The target is a nucleotidyltransferase substrate binding protein-like protein from Eubacteriales.

Target sequence: MLYNSIAERFCDIHKCTEMKVGCRKMNNCDTRFQFFVSSLEKLKDGVSKFNEENDLLRDGLIQRFETAFELAWKNLNECIIDEGVIGHKSPKSVVSESFSLGILHDEVWYSMLNDRNAIENIYDEQLSQKICNNIVKKYVYALEDVKELFQARVMHHQSVA

Starting minibinder sequence: NRRRRRVLARIRIFRELLAYFEKGYVSVEWMQRQAKHFKEFVKENGNREDWRIVERLMRRLDEIIRRKRRRR

Modelled complex:
């Protein structure tokens, strides 16, 4: 079984810290997943401290969203590759392919993509506040939801037989 | 046809998610949200045969949920 063999070889480093994180395989195979988890935790922290009238908190929230979204679409690309499809190099193509394959089904992902693109051309405070409101009310939950999928795929890859 | 391929992909992916759920990799709440979206998509885009598959998969999901509750 090709996937099992690849995962076992890649994660067969038995000298890794045995139980600091709970799995040696996670340390080597799943670094991209762990970066996403860390970025999502930072975003959630930003949401919990958010005050829309504070421009530094708005800027921080937007930056944390950008990072979490980038890591999310890169992890989605890993899911696409697992399905036997050639990986993509842009967030638009990864989100689109994820919908085509049935990996994603919540249209909020297109809203996130639009707002991520709008961030590159933020010129006024009203747009910044709108995007932050969307992050707080919708986007953080969509990112949390897809984390379960990423974690399940990591656990599946760690299952050797 | 493009719509047909999308329905088939959604069915395949949902079967994979069901397997993850049976293994305990995802929560019941998360799985039920995926099931809701899956049903809505197939109802709008699939044919009657596809819907019979959905009904069978929902019965399987319900069975797994009941089995997990009895272990508690």
């Amino acid at each position: 079984m090709l996937y099992n063999s690849i995962a076992e070889r890649f994660c067969d480093i038995h000298k890794c810290t045995e139980m600091k994180v709970g799995c040696r395989k996670m340390n080597n195979c799943d670094t991209r997943f762990q970066f996403f988890v860390s970025s999502l935790e930072k975003l959630k922290d930003g949401v919990s401290k958010f005050n829309e009238e504070n421009d530094l908190l708005r800027d921080g929230l937007i930056q944390r969203f950008e990072t979490a979204f980038e890591l999310a679409w890169k992890n989605l690309n890993e899911c696409i590759i697992d399905e036997g499809v050639i990986g993509h190099k842009s967030p638009k193509s990864v989100v689109s392919e994820s919908f085509s394959l049935g990996i994603l089904h919540d249209e909020v992902w297109y809203s996130m993509l639009n707002d991520r693109n709008a961030i590159e051309n933020i010129y006024d405070e009203q747009l910044s506040q709108k995007i932050c409101n969307n992050i707080v009310k919708k986007y953080v939950y969509a990112l949390e939801d897809v984390k379960e999928l990423f974690q399940a795929r990591v656990m599946h890859h760690q299952s050797v037989a | 046809n493009r719509r047909r391929r999308r329905v088939l992909a959604r069915i395949r992916i949902f079967r994979e998610l069901l397997a993850y759920f049976e293994k305990g990799y995802v929560s019941v709440e998360w799985m039920q949200r995926q099931a809701k979206h899956f049903k809505e998509f197939v109802k709008e885009n699939g044919n009657r045969e596809d819907w019979r598959i959905v009904e069978r998969l929902m019965r399987r999901l319900d069975e797994i949920i009941r089995r997990k509750r009895r272990r508690r």

All structures and binding effects here are computed, not measured.

The binder's Arg10, in helix 1, packs against the target's Gly102, and its Gln34, in helix 2, hydrogen-bonds to the target's His105. How do Arg10 to Pro and Gln34 to Leu affect complex formation?

It is predicted to be disfavoured, and no reliable pose emerges. Proline may disrupt the helix, and leucine cannot make the hydrogen bond. The starting design remains the parent, the best so far, on which each variant is built.

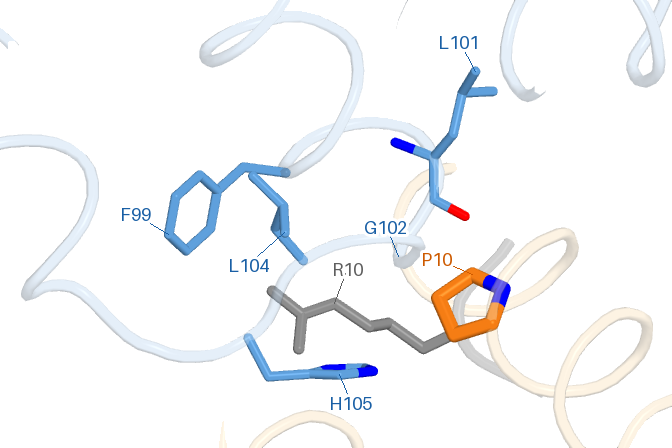
Arg10 to Pro near the target's Gly102 and His105, with the old side chain gray, the new one orange and target residues blue. Only one of the repeated predictions is pictured each time, with dashes for its possible hydrogen bonds; some don't hold up in repeat predictions, and the text doesn't count them.

Arg6 grazes the target's Ser100, while Arg33 forms a salt bridge with the target's Asp145. Will a variant with Arg6 to Lys and Arg33 to Lys bind worse?

No, it is predicted to bind about equally, and the parent stays. Both contacts persist, presumably because lysine keeps the positive charge and much of the reach.

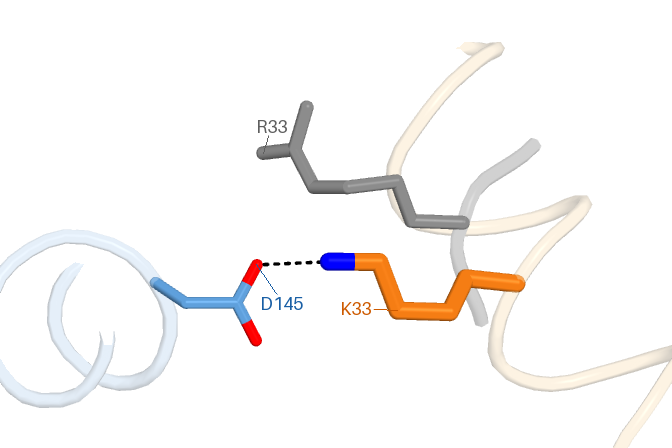
Arg33 to Lys beside the target's Asp145.

Arg10 rests on the target's Gly102, and Leu17, also in helix 1, just reaches the target's Leu149. Do Arg10 to Asn and Leu17 to Tyr leave binding intact?

Yes, and predicted binding improves greatly, making this the new parent. Asn10 lightly touches the target's Ser100 to Gly102 and His105, while Tyr17 packs on Leu149. Binder Arg6 and Val26 now pack on the target's Ser100 and Glu148 respectively, though Gln34 loses its hydrogen bond. The larger ring may fill space that leucine left, but either replacement could be responsible.

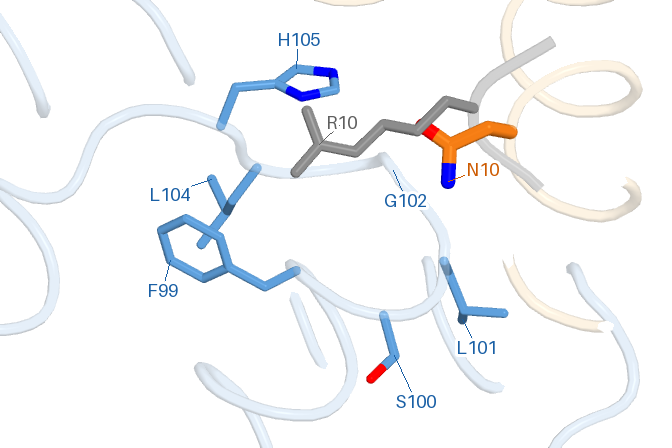
Arg10 to Asn near the target's Ser100, Leu101, Gly102 and His105.

Ile13, in helix 1, packs on the target's Glu83; Arg52, in helix 3, has no lasting target contact. What are Ile13 to Thr and Arg52 to Glu likely to do to binding?

They likely enhance it, and both are carried forward. Thr13 hydrogen-bonds to the target's Leu101 backbone and packs on Gly102 and Ile103, while Glu52 stays off the interface. A small hydroxyl-bearing side chain plausibly suits this exposed backbone, though an indirect effect of Glu52 cannot be excluded.

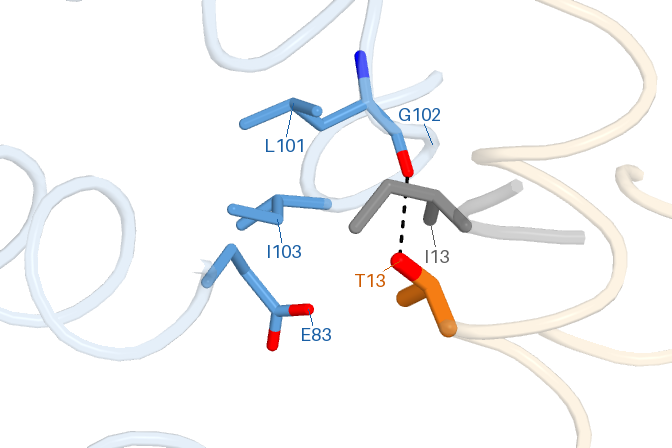
Ile13 to Thr among the target's Glu83, Leu101, Gly102 and Ile103.

Arg6 packs on the target's Ser100, and Asn10 brushes the target's Phe99 to Gly102 and His105. What is the outcome of Arg6 to Pro and Asn10 to Asp for complex formation?

It is predicted to be strongly disfavoured, so neither is kept. Asp10 gains a hydrogen bond to His105, but Pro6 hardly reaches Ser100. Proline may distort helix 1, or a negative charge may sit poorly near the target's backbone carbonyls.

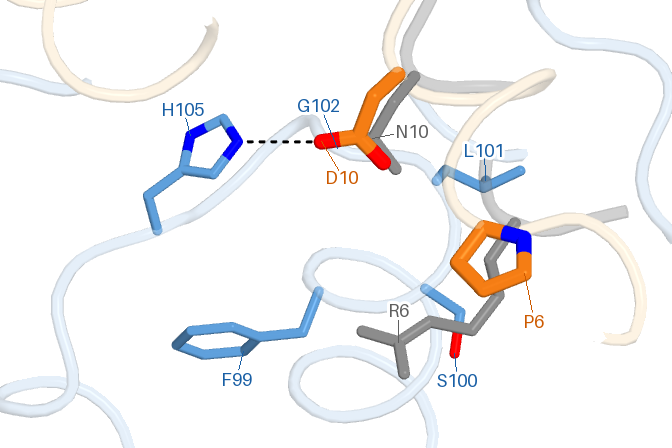
Asn10 to Asp and Arg6 to Pro near the target's Ser100, Gly102 and His105.

Gly24 lies in the loop after helix 1, without steady target contact. Is the Gly24 to Glu variant going to bind worse?

Yes, far worse by prediction, and it is discarded. Glu24 makes no steady contact either, yet binder Thr13 loses its packing on the target's Ile103. Glycine allows backbone angles that other residues resist, so the turn may need it to position the helices.

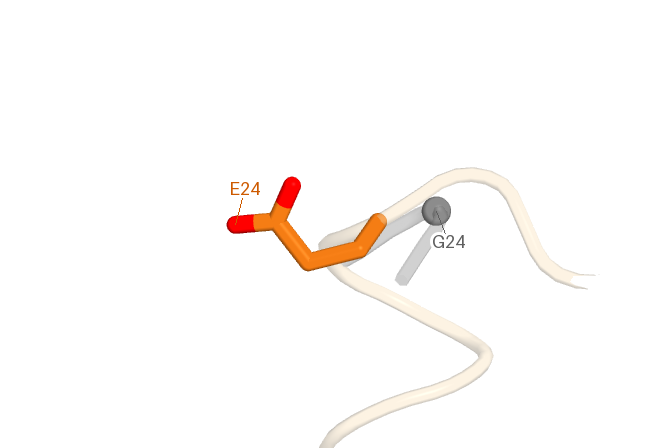
Gly24 to Glu, with the old binder overlaid on the new pose and no target residue near enough to draw.

Glu16, in helix 1, sits near the like charge of the target's Glu83. Tyr17 hydrogen-bonds to the target's Ile103 backbone and packs on Leu149. Do Glu16 to Trp and Tyr17 to His leave binding intact?

Yes, predicted binding is essentially untouched, and the parent stands. Trp16 only skims the target's Glu83 and His156, and His17 its Gly102 and Leu149. Binder Thr13 gains a hydrogen bond to Glu83, and binder Tyr20 packs on Leu149. These gains and the relieved repulsion may offset the lost tyrosine contacts.

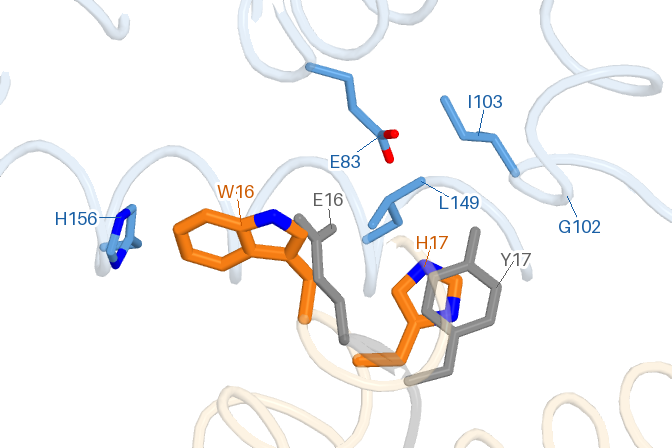
Tyr17 to His and Glu16 to Trp near the target's Glu83, Ile103, Leu149 and His156.

His37, in helix 2, packs against the target's His105. What is His37 to Gly likely to do to binding?

It likely enhances it, and the variant becomes the parent. Gly37 scarcely touches His105, which now hydrogen-bonds to binder Asn10. Removing the ring may leave room for that better pairing.

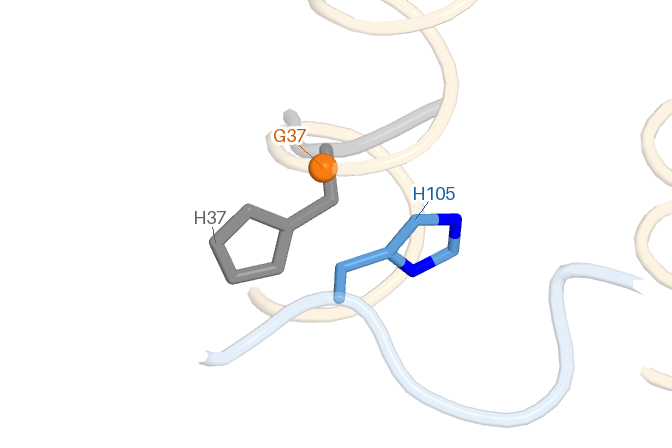
His37 to Gly beside the target's His105.

Asn10 now hydrogen-bonds to the target's Ser100 backbone and His105 and packs on Gly102; Arg33 pairs with the target's Asp145. How does complex formation respond to Asn10 to Gln and Arg33 to Gln?

It is predicted to be strongly disfavoured, with no dependable pose, and the parent is retained. Gln33 lacks the charge for a salt bridge, and Gln10 may be too long for its site; their effects cannot be separated here.

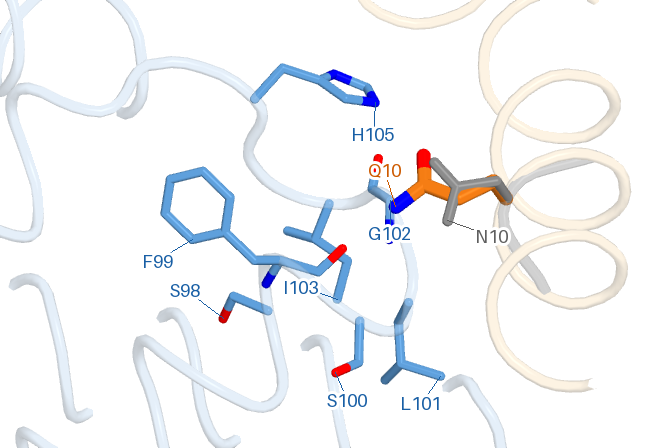
Asn10 to Gln, overlaid on the parent's pose, near the target's Ser100, Gly102 and His105.

Asn10 bridges the target's Ser100 and His105, and Tyr20, in helix 1, packs on the target's Ala152 and His156. Does a variant with Asn10 to Gln and Tyr20 to Asp bind worse?

Yes, it is predicted to, and it is set aside. Gln10 keeps the Gly102 and His105 contacts but moves its backbone hydrogen bond to the target's Phe99. Asp20 packs on and hydrogen-bonds to His156 but leaves Ala152, so lost aromatic packing may be the cost. Since Gln10 permits a pose here, Gln33 looks the likelier problem in the previous variant.

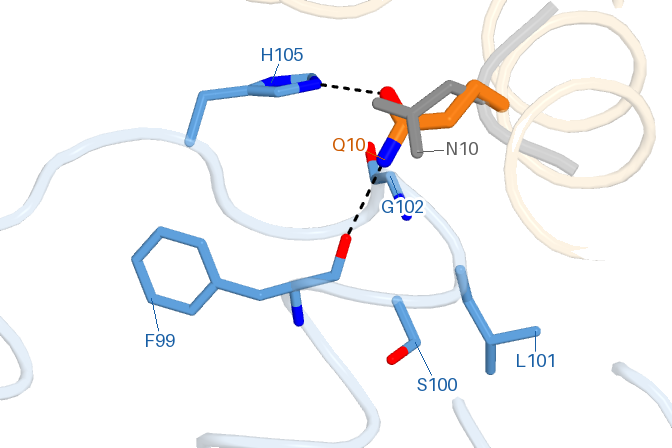
Asn10 to Gln near the target's Phe99, Ser100, Gly102 and His105.

Arg6 lies against the target's Ser100, while Tyr17 engages the target's Ile103 backbone and Leu149. Is binding intact after Arg6 to Gln and Tyr17 to Phe?

Yes, it is modelled as essentially unchanged, and the parent stays. Gln6 and Phe17 keep their packing, though the hydrogen bond to Ile103 goes and binder Asn10 stops packing on the target's Gly102. The tyrosine hydroxyl appears dispensable.

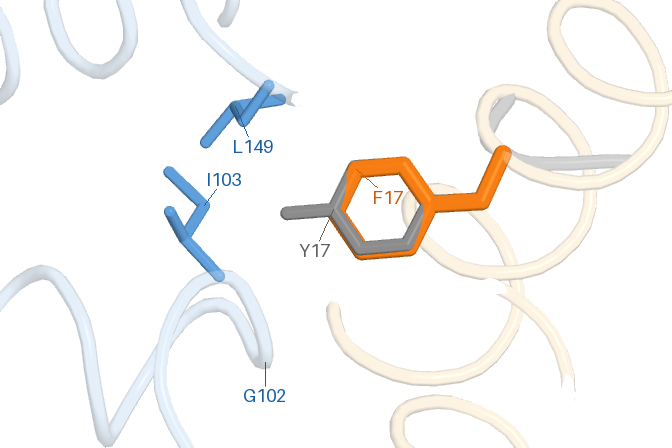
Tyr17 to Phe near the target's Gly102, Ile103 and Leu149.

With Arg6 packed on the target's Ser100, what is Arg6 to Lys alone likely to do to binding?

Likely nothing, so arginine stays. Lys6 packs on the same serine, suggesting that the guanidinium group is not needed.

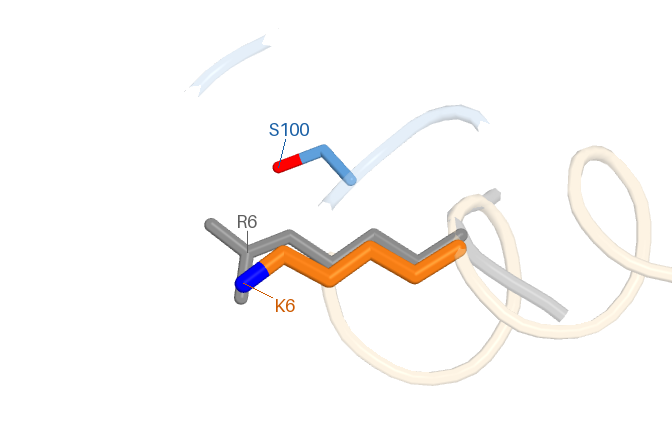
Arg6 to Lys beside the target's Ser100.

From that same contact with the target's Ser100, what does Arg6 to Gln alone mean for complex formation?

It is predicted to be unaffected, and the parent is unchanged. Neutral Gln6 also packs on Ser100, so charge seems unimportant here.

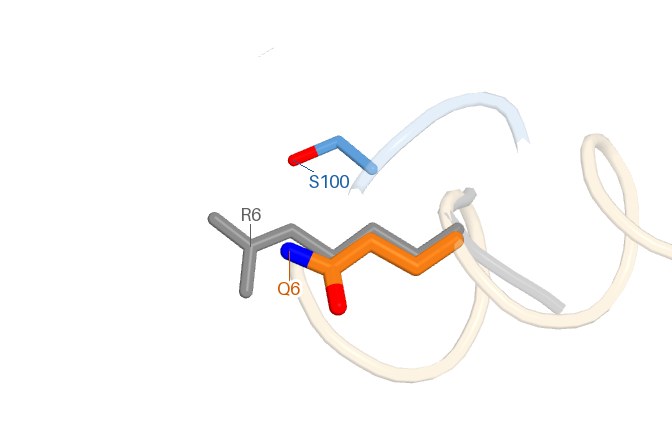
Arg6 to Gln beside the target's Ser100.

Arg6 contacts the target's Ser100, and Tyr25, in the loop, covers the target's Ala152, Met155 and His156. Will the variant with Arg6 to Val and Tyr25 to Pro bind worse?

Yes, weaker binding is predicted, and both are dropped. Val6 still packs on Ser100, but Pro25 loses His156, although binder Tyr20 adds packing on the target's Leu149. Given the tolerance at position 6, the missing ring or a stiffened loop is the likelier cause.

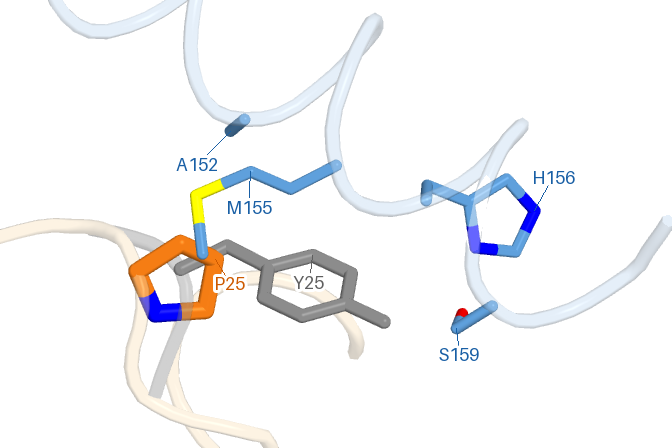
Tyr25 to Pro near the target's Ala152, Met155 and His156.

Ala9, in helix 1, packs on the target's Leu101, and Arg33 bridges to the target's Asp145. Do Ala9 to Ile and Arg33 to Glu leave binding intact?

No, they are predicted to impair it severely, and neither is kept. No trustworthy pose is found. Glu33 would face a like charge, and isoleucine may crowd Leu101; either could contribute.

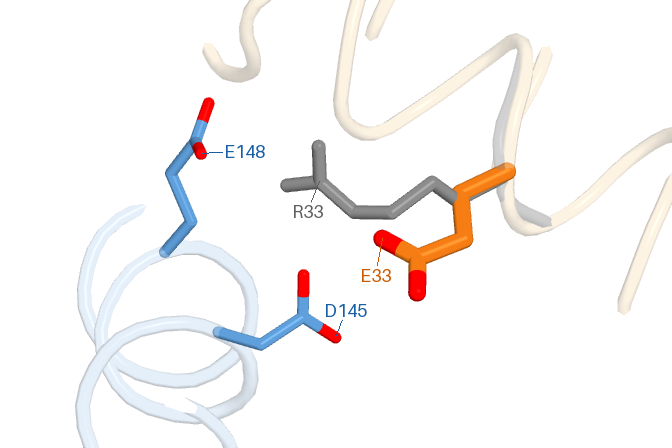
Arg33 to Glu, overlaid on the parent's pose, near the target's Asp145 and Glu148.

Tyr17 contacts the target's Ile103 and Leu149, and Val26, in the loop, packs on the target's Glu148. What are Tyr17 to Phe and Val26 to Ala likely to do to binding?

Likely nothing, and the parent remains. Phe17 keeps Leu149 without the hydrogen bond, and Ala26 only brushes Glu148. Both lost interactions seem minor.

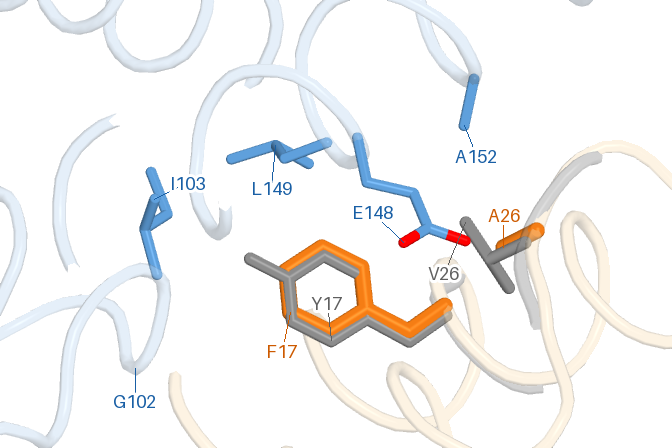
Tyr17 to Phe and Val26 to Ala near the target's Ile103, Glu148 and Leu149.

The best design carries Arg10 to Asn, Ile13 to Thr, Leu17 to Tyr, His37 to Gly and Arg52 to Glu. It has a confidently modelled interface and is predicted to bind far better than the start.

Final sequence: NRRRRRVLANIRTFREYLAYFEKGYVSVEWMQRQAKGFKEFVKENGNREDWEIVERLMRRLDEIIRRKRRRR

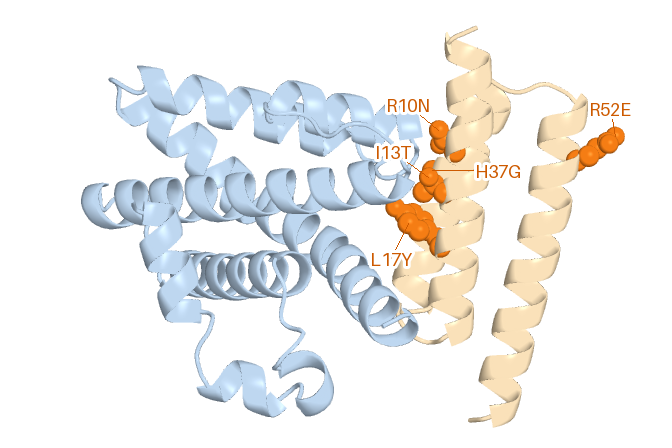
The final complex, with the target pale blue, the binder pale orange and the replaced side chains as orange spheres.

Against the target's stretch from Ser100 to His105, the predictions favour compact, neutral polar residues, Asn10 and Thr13, with glycine at binder position 37. Along the target's helix from Asp145 to His156, they favour a positive charge at binder position 33 and aromatic packing from positions 17, 20 and 25. Binder Ser27 and Trp30, which hydrogen-bond to the target's Glu148 and Asp145 respectively, and Arg12, which pairs with its Glu83, also support the interface but were never varied.

Binder position 6 accepts arginine, lysine or glutamine, and position 17 seems not to need a hydroxyl. The clearest thing to avoid is replacing Gly24 with glutamate. On the evidence of paired replacements, the predictions also argue against proline in helix 1, losing the rings at 20 or 25, and neutralising or reversing the charge at 33.